Designing a minibinder against a Streptomyces acyl-CoA thioester hydrolase

A glutamate stands out on an exposed strand of the target, an acyl-CoA thioester hydrolase from Streptomyces. The starting design, a 90-residue minibinder, pairs its first strand with that strand and reaches the glutamate from both this strand and its helix.

Target sequence: MHYDDLDAMGMLHNARYPVLVERAISDFWSRYGVTMRDGRPSHPDGAIAVREMSVSYLSPVRESGAVEIRIWVERLGNTSATYRFAVVSLDGHTVHAEGHRVVIKIDLADGRPSPWSPQYTAVVEKELTGRSSAPPDEA

Starting binder: MEVEKLPSEDYPFVVLFVLNVFGVRLRVHVTKRRGGRIRIKIYLPEEDEEPIDIPYPGASPEEYRELKEFLRKILKAKSREEVLELLRRR

The two are predicted to dock like this:
């Protein structure tokens, strides 16, 4: 069995979690016009550098199965954001993997860290924090 | 990390479901914000280059629960034919 065959056949292969997470974050932000596609920044907040990406593999996923990947922002700094993620079983009883992705907003003119826009901050606080226990607004 | 310490499914955040059952691959993107959306992309072995995109009008808490029940039903399928039939009826 070749490593390439596993990658071509399995969306649940461990090596794919970072890519799946990155695509989900990009998809979320695309609705706000904040993403970089094909090397084209759509908005200054989309000009980011990945500072750190980590994954801890805690329990294997069987070759046939399902995972739910939960993604939230754990910490929002002035020029940085820490996304966390967890790969859990569909029944909710097993954590297969967890990790984080730290991004830094970059000013494209000089390559230095740049503050997030007020829009970015507001969206993160309203929609991406994983610590909101607030009563459901739509209840 | 303990599962009970993770953000619950009612948090307004991004959720991605990834399933692989009898070679049928599903990627389901849920944007869990107010008025959230569900996008379902289905990757079939015969069409592994072009996913089937099933639009979903919303992601209310009830619709999200129904989606998870549907995905659990797919996991309990006993054959690839059963998986495809479940998807066809969706």
């Amino acid at each position: 069995m070749h490593y390439d065959d596993l990658d071509a056949m399995g969306m649940l292969h461990n090596a794919r979690y970072p890519v799946l997470v990155e695509r989900a974050i990009s998809d979320f932000w695309s609705r706000y016009g904040v993403t970089m596609r094909d090397g084209r920044p759509s908005h200054p907040d989309g000009a980011i550098a990945v500072r750190e990406m980590s994954v801890s593999y805690l329990s294997p996923v069987r070759e046939s199965g399902a995972v739910e990947i939960r993604i939230w922002v754990e910490r929002l700094g002035n020029t940085s954001a820490t996304y966390r993620f967890a790969v859990v079983s569909l029944d909710g009883h097993t954590v297969h993997a967890e990790g984080h992705r730290v991004v830094i907003k970059i000013d494209l003119a000089d390559g230095r860290p740049s503050p997030w826009s007020p829009q970015y901050t507001a969206v993160v606080e309203k929609e991406l924090t994983g610590r909101s226990s607030a009563p459901p607004d739509e209840a | 990390m303990e599962v009970e310490k993770l953000p619950s499914e009612d948090y307004p955040f991004v959720v991605l479901f990834v399933l692989n059952v009898f070679g049928v691959r599903l990627r389901v993107h849920v944007t869990k914000r107010r008025g959230g959306r569900i996008r379902i992309k289905i990757y079939l072995p015969e069409e592994d280059e072009e996913p089937i995109d099933i639009p979903y009008p919303g992601a209310s808490p009830e619709e999200y629960r129904e989606l998870k029940e549907f995905l659990r039903k797919i996991l309990k399928a006993k054959s690839r034919e059963e998986v495809l039939e479940l998807l066809r009826r969706r």

All structures and outcomes here are computed rather than measured, with each effect drawn from a comparison of modelled interfaces. Every change is in the binder, and each mutant is judged against the baseline, the best design so far.

1. Val15, on the first strand, rests against that glutamate, target Glu68. Loop residue Arg33 forms a salt bridge with target Glu127 and a hydrogen bond to target Tyr32, but lies near target Arg31. What do Val15Ser and Arg33Gly do together? Prediction: The calculation favors this mutant, which becomes the baseline. Ser15 keeps the packing against Glu68 and adds a hydrogen bond to it, while Gly33 makes no lasting contact. The new bond or relief of charge repulsion may help, but neither change is tested alone.

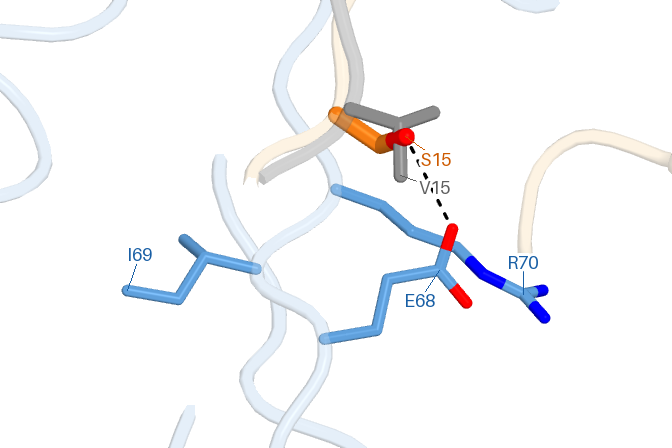
Val15Ser beside target Glu68, Ile69 and Arg70, with the old side chain gray, the new one orange and the target's residues blue. Throughout, dashed lines are the polar contacts of just the one model drawn; a bond that most other predictions lack is treated as absent in the text.

2. Next on the strand, Leu16 nestles against target Leu20, Ala24 and Ile69 and pairs its backbone with Ile69. Phe17 lies against target Glu68 and Leu90. How do Leu16Trp and Phe17Arg fare? Prediction: A large loss, so the baseline stands. The binder can no longer be placed reliably. Tryptophan may be too bulky, or arginine may be a poor substitute for a nonpolar ring.

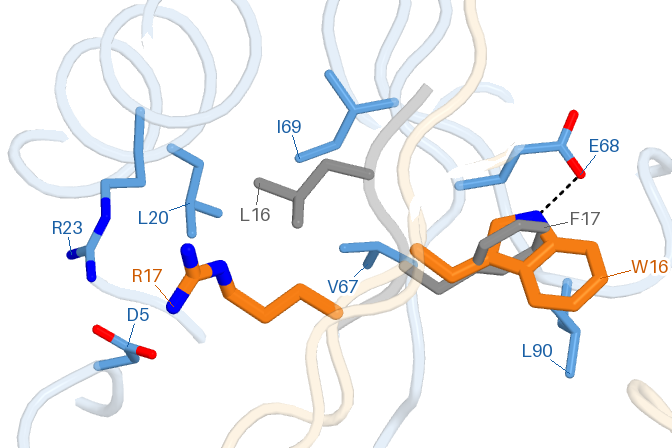
Leu16Trp and Phe17Arg, with target Leu20, Glu68, Ile69 and Leu90.

3. On the binder's helix, Tyr64 touches and hydrogen-bonds to target Glu68, and Leu75 meets target Ala66. What follows from Tyr64Arg with Leu75Pro? Prediction: The pair is strongly disfavored and is dropped. No dependable bound arrangement emerges. Proline lacks the backbone hydrogen that a helix relies on, making it a natural suspect, though losing the tyrosine could also matter.

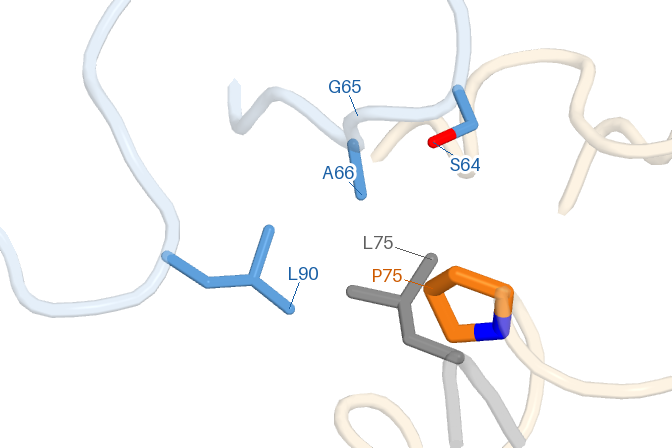
Leu75Pro, with the mutant laid onto the earlier pose near target Ala66 and Leu90.

4. Arg27, on the second strand, touches target Arg23 and lies near target Arg16. What happens when Arg27Glu reverses its charge? Prediction: A gain, and Glu27 enters the baseline. It forms a salt bridge with Arg23. Binder His29 now touches that arginine too, although binder Arg25 comes near both target arginines. Removing a positive charge from a positive patch is the likely benefit.

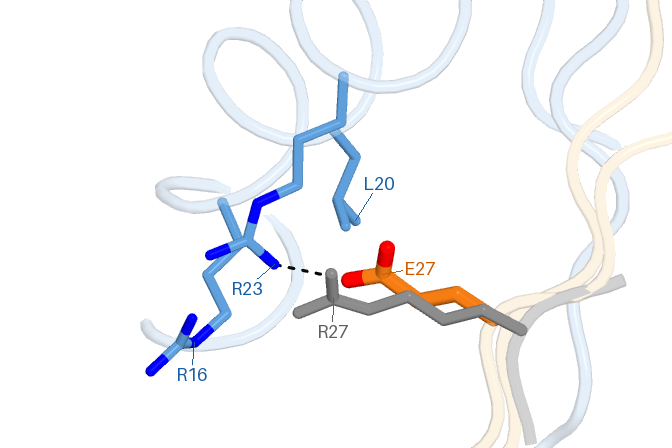
Arg27Glu, with target Arg16, Leu20 and Arg23.

5. Leu19, on the first strand, contacts target Ala66, and Arg39, on the third, forms a salt bridge with target Asp27. Where do Leu19Lys and Arg39Val lead? Prediction: To a large loss, and neither is kept. Lys19 reaches target His13, Ser64 and the backbone of Glu63, while Val39 has no stable partner. The binder shifts, losing the backbone bond from its Val14 to target Ile71 and the bond from its Ser15 to target Glu68. Disturbed strand pairing probably contributes, and either change could cause it.

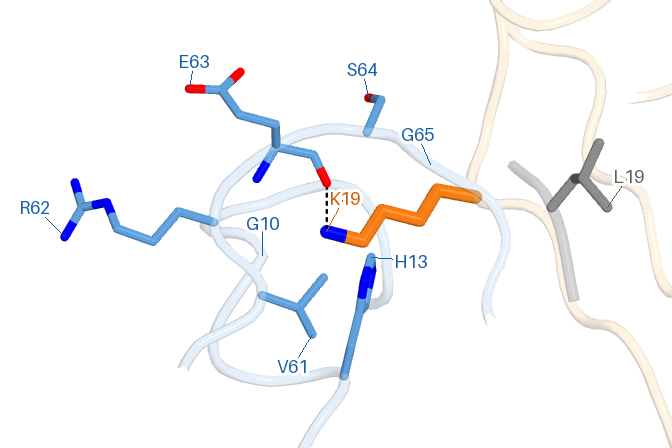
Leu19Lys, with target His13, Glu63 and Ser64.

6. Ser15 both touches and hydrogen-bonds to target Glu68. How does a longer polar side chain, Ser15Asn, compare? Prediction: It is disfavored by the calculation, so serine stays. Asn15 keeps the hydrogen bond but loses the packing, which suggests that close fit matters here as well as polarity.

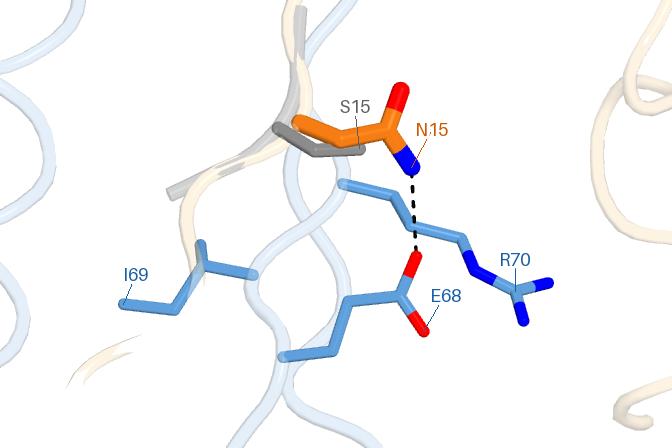
Ser15Asn, with target Glu68, Ile69 and Arg70.

7. Asn20, further along the first strand, only grazes target Ser64. Does Asn20Gln make a difference? Prediction: Essentially none, and the baseline keeps asparagine. Gln20 brushes target Ser64 and Gly65, so both amides seem too peripheral to contribute much.

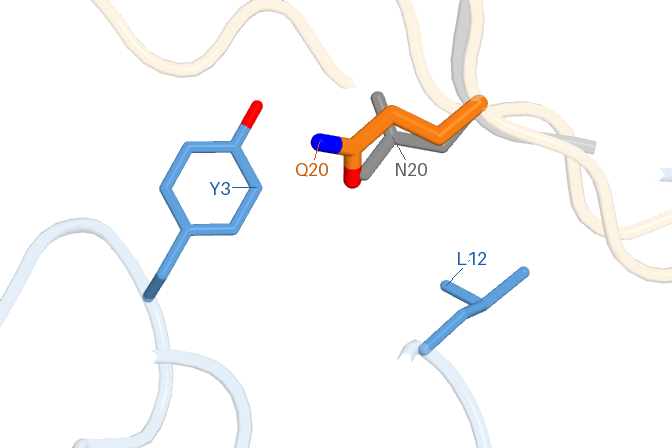
Asn20Gln, with target Tyr3 and Leu12.

8. Glu2, in the binder's opening loop, has no persistent contact with the target. What does the nonpolar change Glu2Leu bring? Prediction: A tie, and it is not carried forward. Leu2 skims target Glu98 as binder Met1 loses its contact there, apparently an exchange of little consequence.

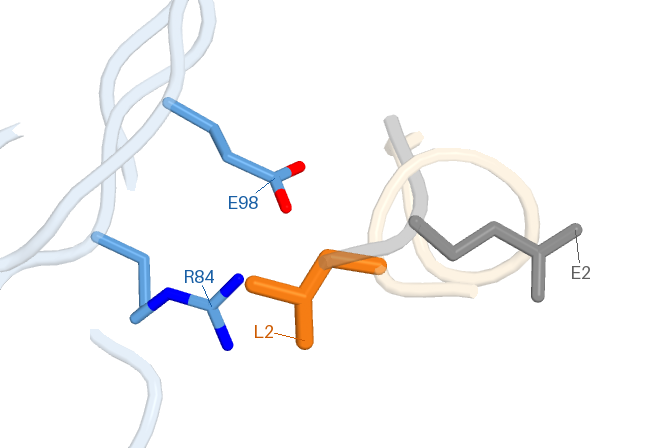
Glu2Leu, with the old binder laid onto the new pose near target Arg84 and Glu98.

9. Glu27, on the second strand, holds its salt bridge with target Arg23. What is the effect of trimming it with Glu27Ala? Prediction: The mutant is about level with the baseline, which retains Glu27. The bridge disappears and Ala27 makes no regular contact, while binder Arg25 and His29 also lose their proximity to Arg23. The earlier gain therefore seems to come mainly from removing arginine, since a neutral residue does about as well as an acidic one.

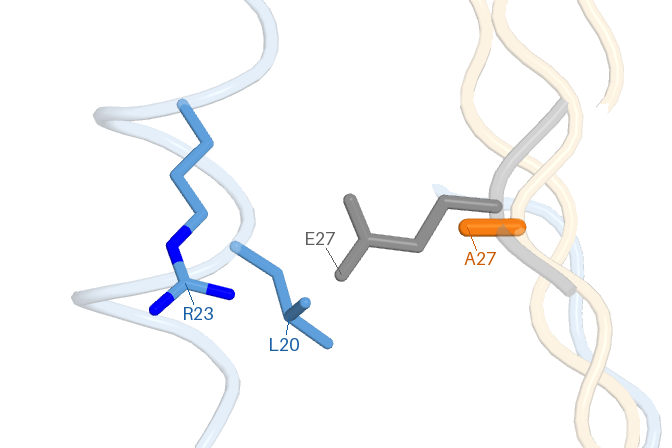
Glu27Ala, with target Leu20 and Arg23.

10. Back on the first strand, Leu16 sits among target Leu20, Ala24 and Ile69. How does this nonpolar patch receive Leu16Phe? Prediction: The calculation disfavors it, and leucine remains. Phe16 touches the same residues and keeps the backbone bond, though binder His29 slips off target Arg23. The contacts do not readily explain the loss; perhaps the flat ring fits less comfortably than a branched chain.

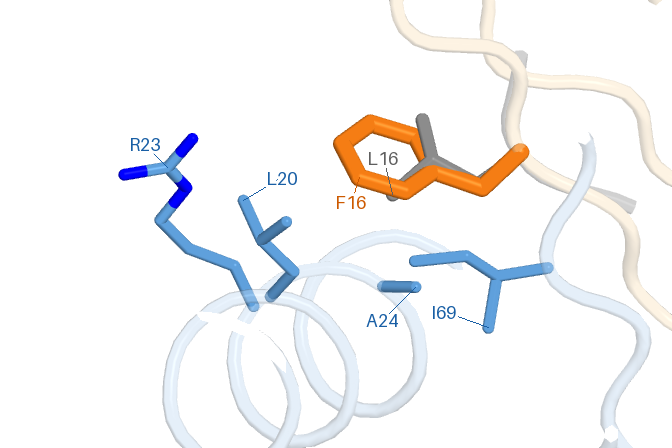
Leu16Phe, with target Leu20, Arg23, Ala24 and Ile69.

11. His29, on the second strand, leans on a target helix at Arg23, Ala24 and Asp27. What about His29Val? Prediction: A loss, so histidine is retained. Val29 scarcely reaches Asp27, and binder Val18 loses touch with target Leu20. Valine generally suits strands, but here it is probably too short to cover the helix surface.

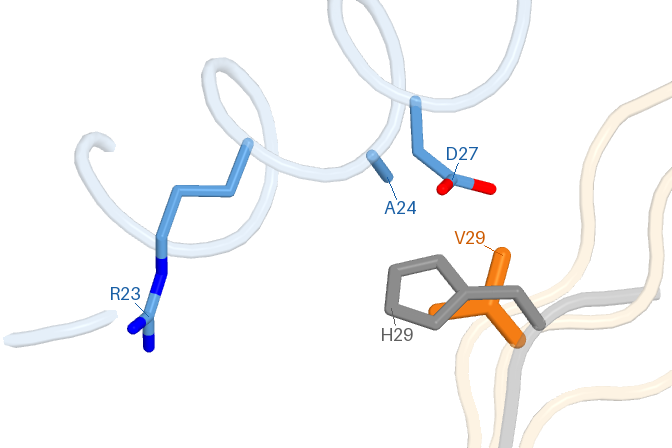
His29Val, with target Arg23, Ala24 and Asp27.

12. Loop residue Glu2 still lacks a regular partner on the target. Does an aromatic ring, Glu2Tyr, alter matters? Prediction: No appreciable difference, and the baseline is unchanged. Tyr2 finds no lasting partner either. With glutamate, leucine and tyrosine faring alike, this position appears to matter little.

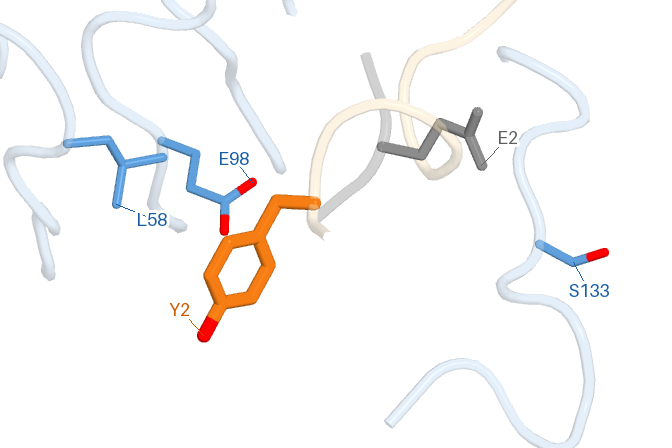
Glu2Tyr, with target Leu58, Glu98 and Ser133.

13. Leu16 offers a hydrocarbon side chain from the first strand to target Leu20, Ala24 and Ile69. What comes of the longer, charged Leu16Arg? Prediction: It is heavily disfavored and set aside. The calculation finds no trustworthy placement for the binder. Burying a charge in a nonpolar patch, near target Arg16 and Arg23, is the probable cost.

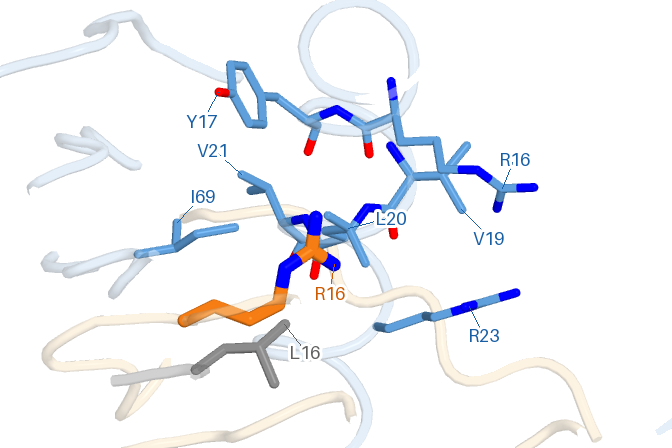
Leu16Arg, with the mutant laid onto the earlier pose among target Arg16, Leu20, Arg23 and Ile69.

14. Glu4, also in the opening loop, makes no sustained contact with the target. How does the charge reversal Glu4Arg turn out? Prediction: It is favored by the calculation and becomes the baseline. Arg4 lies near target Arg84, a pairing of like charges that does not explain the gain. The binder shifts, however: its Arg37 gains a salt bridge with target Asp27, its Pro12 moves from target Glu127 to Arg70, and its Phe13 meets Glu127. The benefit may thus be indirect.

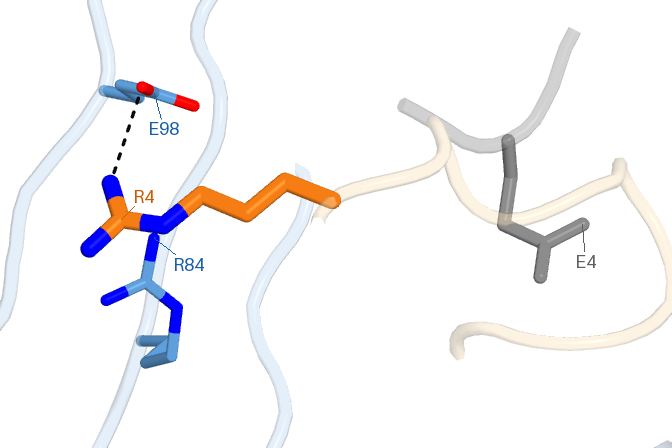
Glu4Arg, with the old binder laid onto the new pose near target Arg84 and Glu98.

15. Phe17, on the first strand, covers target Glu68 and Leu90, while His29, on the second, contacts target Arg23 and Asp27. What do Phe17Ile and His29Glu yield? Prediction: A loss, and both are discarded. Ile17 keeps the same partners, Glu29 presses a negative charge against Asp27, and binder Val18 parts from target Leu20. Repulsion is a plausible cause, but the missing phenyl ring may share responsibility.

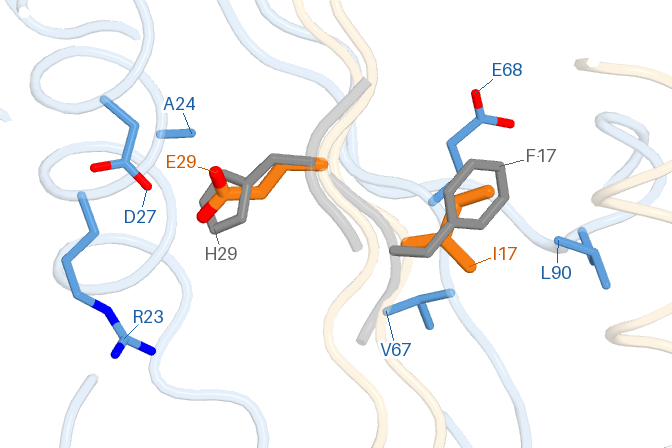
Phe17Ile and His29Glu, with target Arg23, Asp27, Glu68 and Leu90.

16. Leu19, on the first strand, rests on target Ala66, whereas Leu26, on the second, has no consistent target contact. How do Leu19Ile and Leu26Val compare with the baseline? Prediction: The pair is disfavored, leaving the baseline in place. Ile19 still meets Ala66 and Val26 stays out of the interface, but loop contacts rearrange and binder Leu71 leaves target Leu90. The direct contacts give no explanation; branching closer to the backbone may disturb the binder's own packing.

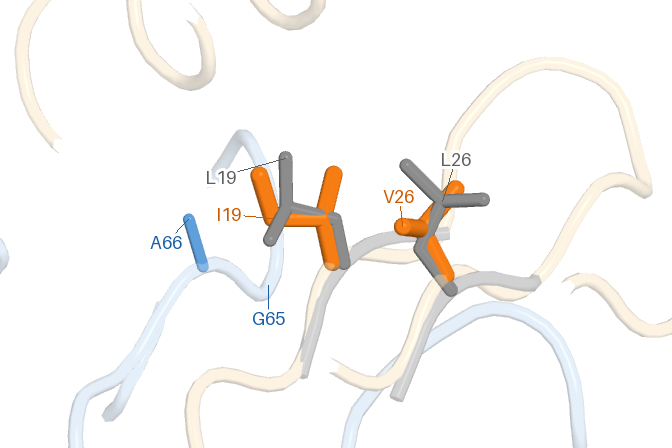
Leu19Ile and Leu26Val, with target Gly65 and Ala66.

The best design is mutant 14, which carries Glu4Arg, Val15Ser, Arg27Glu and Arg33Gly. It shows a large predicted gain over the start, and its interface is modelled with confidence.

Final binder: MEVRKLPSEDYPFVSLFVLNVFGVRLEVHVTKGRGGRIRIKIYLPEEDEEPIDIPYPGASPEEYRELKEFLRKILKAKSREEVLELLRRR

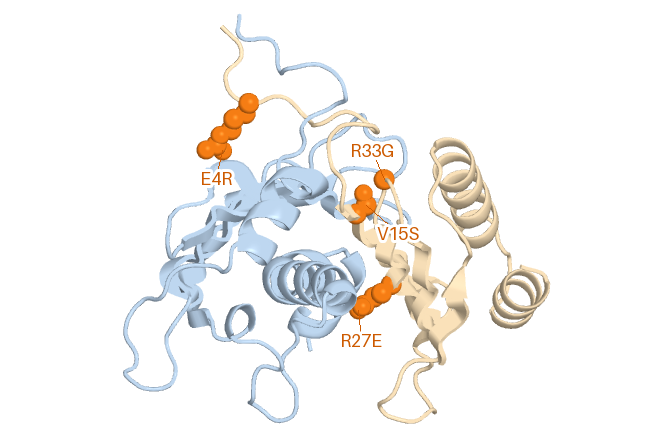
The whole final complex, with the target pale blue, the binder pale orange and the side chains that differ from the start as orange spheres.

What, then, does this target want? The predictions favor a binder strand whose Val14, Leu16 and Val18 pair through their backbones with target Ile71, Ile69 and Val67. Binder position 16 prefers leucine over phenylalanine and, by a wide margin, over arginine. Position 15 prefers serine to asparagine beside target Glu68. Binder Phe17, Leu19 and Leu75 supply nonpolar packing, while Tyr64 bonds to target Glu68 and Arg39 to target Asp27, although these residues are tested only in paired changes.

Facing the target helix, the predictions favor histidine at binder position 29 and an acidic or small neutral residue at 27. Arginine at 4 is favored for unclear reasons, and positions 2 and 20 tolerate the changes tried. The calculations argue against extra bulk or positive charge at 16, arginine at 27 and valine at 29. Less directly, they also caution against an acid beside target Asp27 and proline in the binder's helix.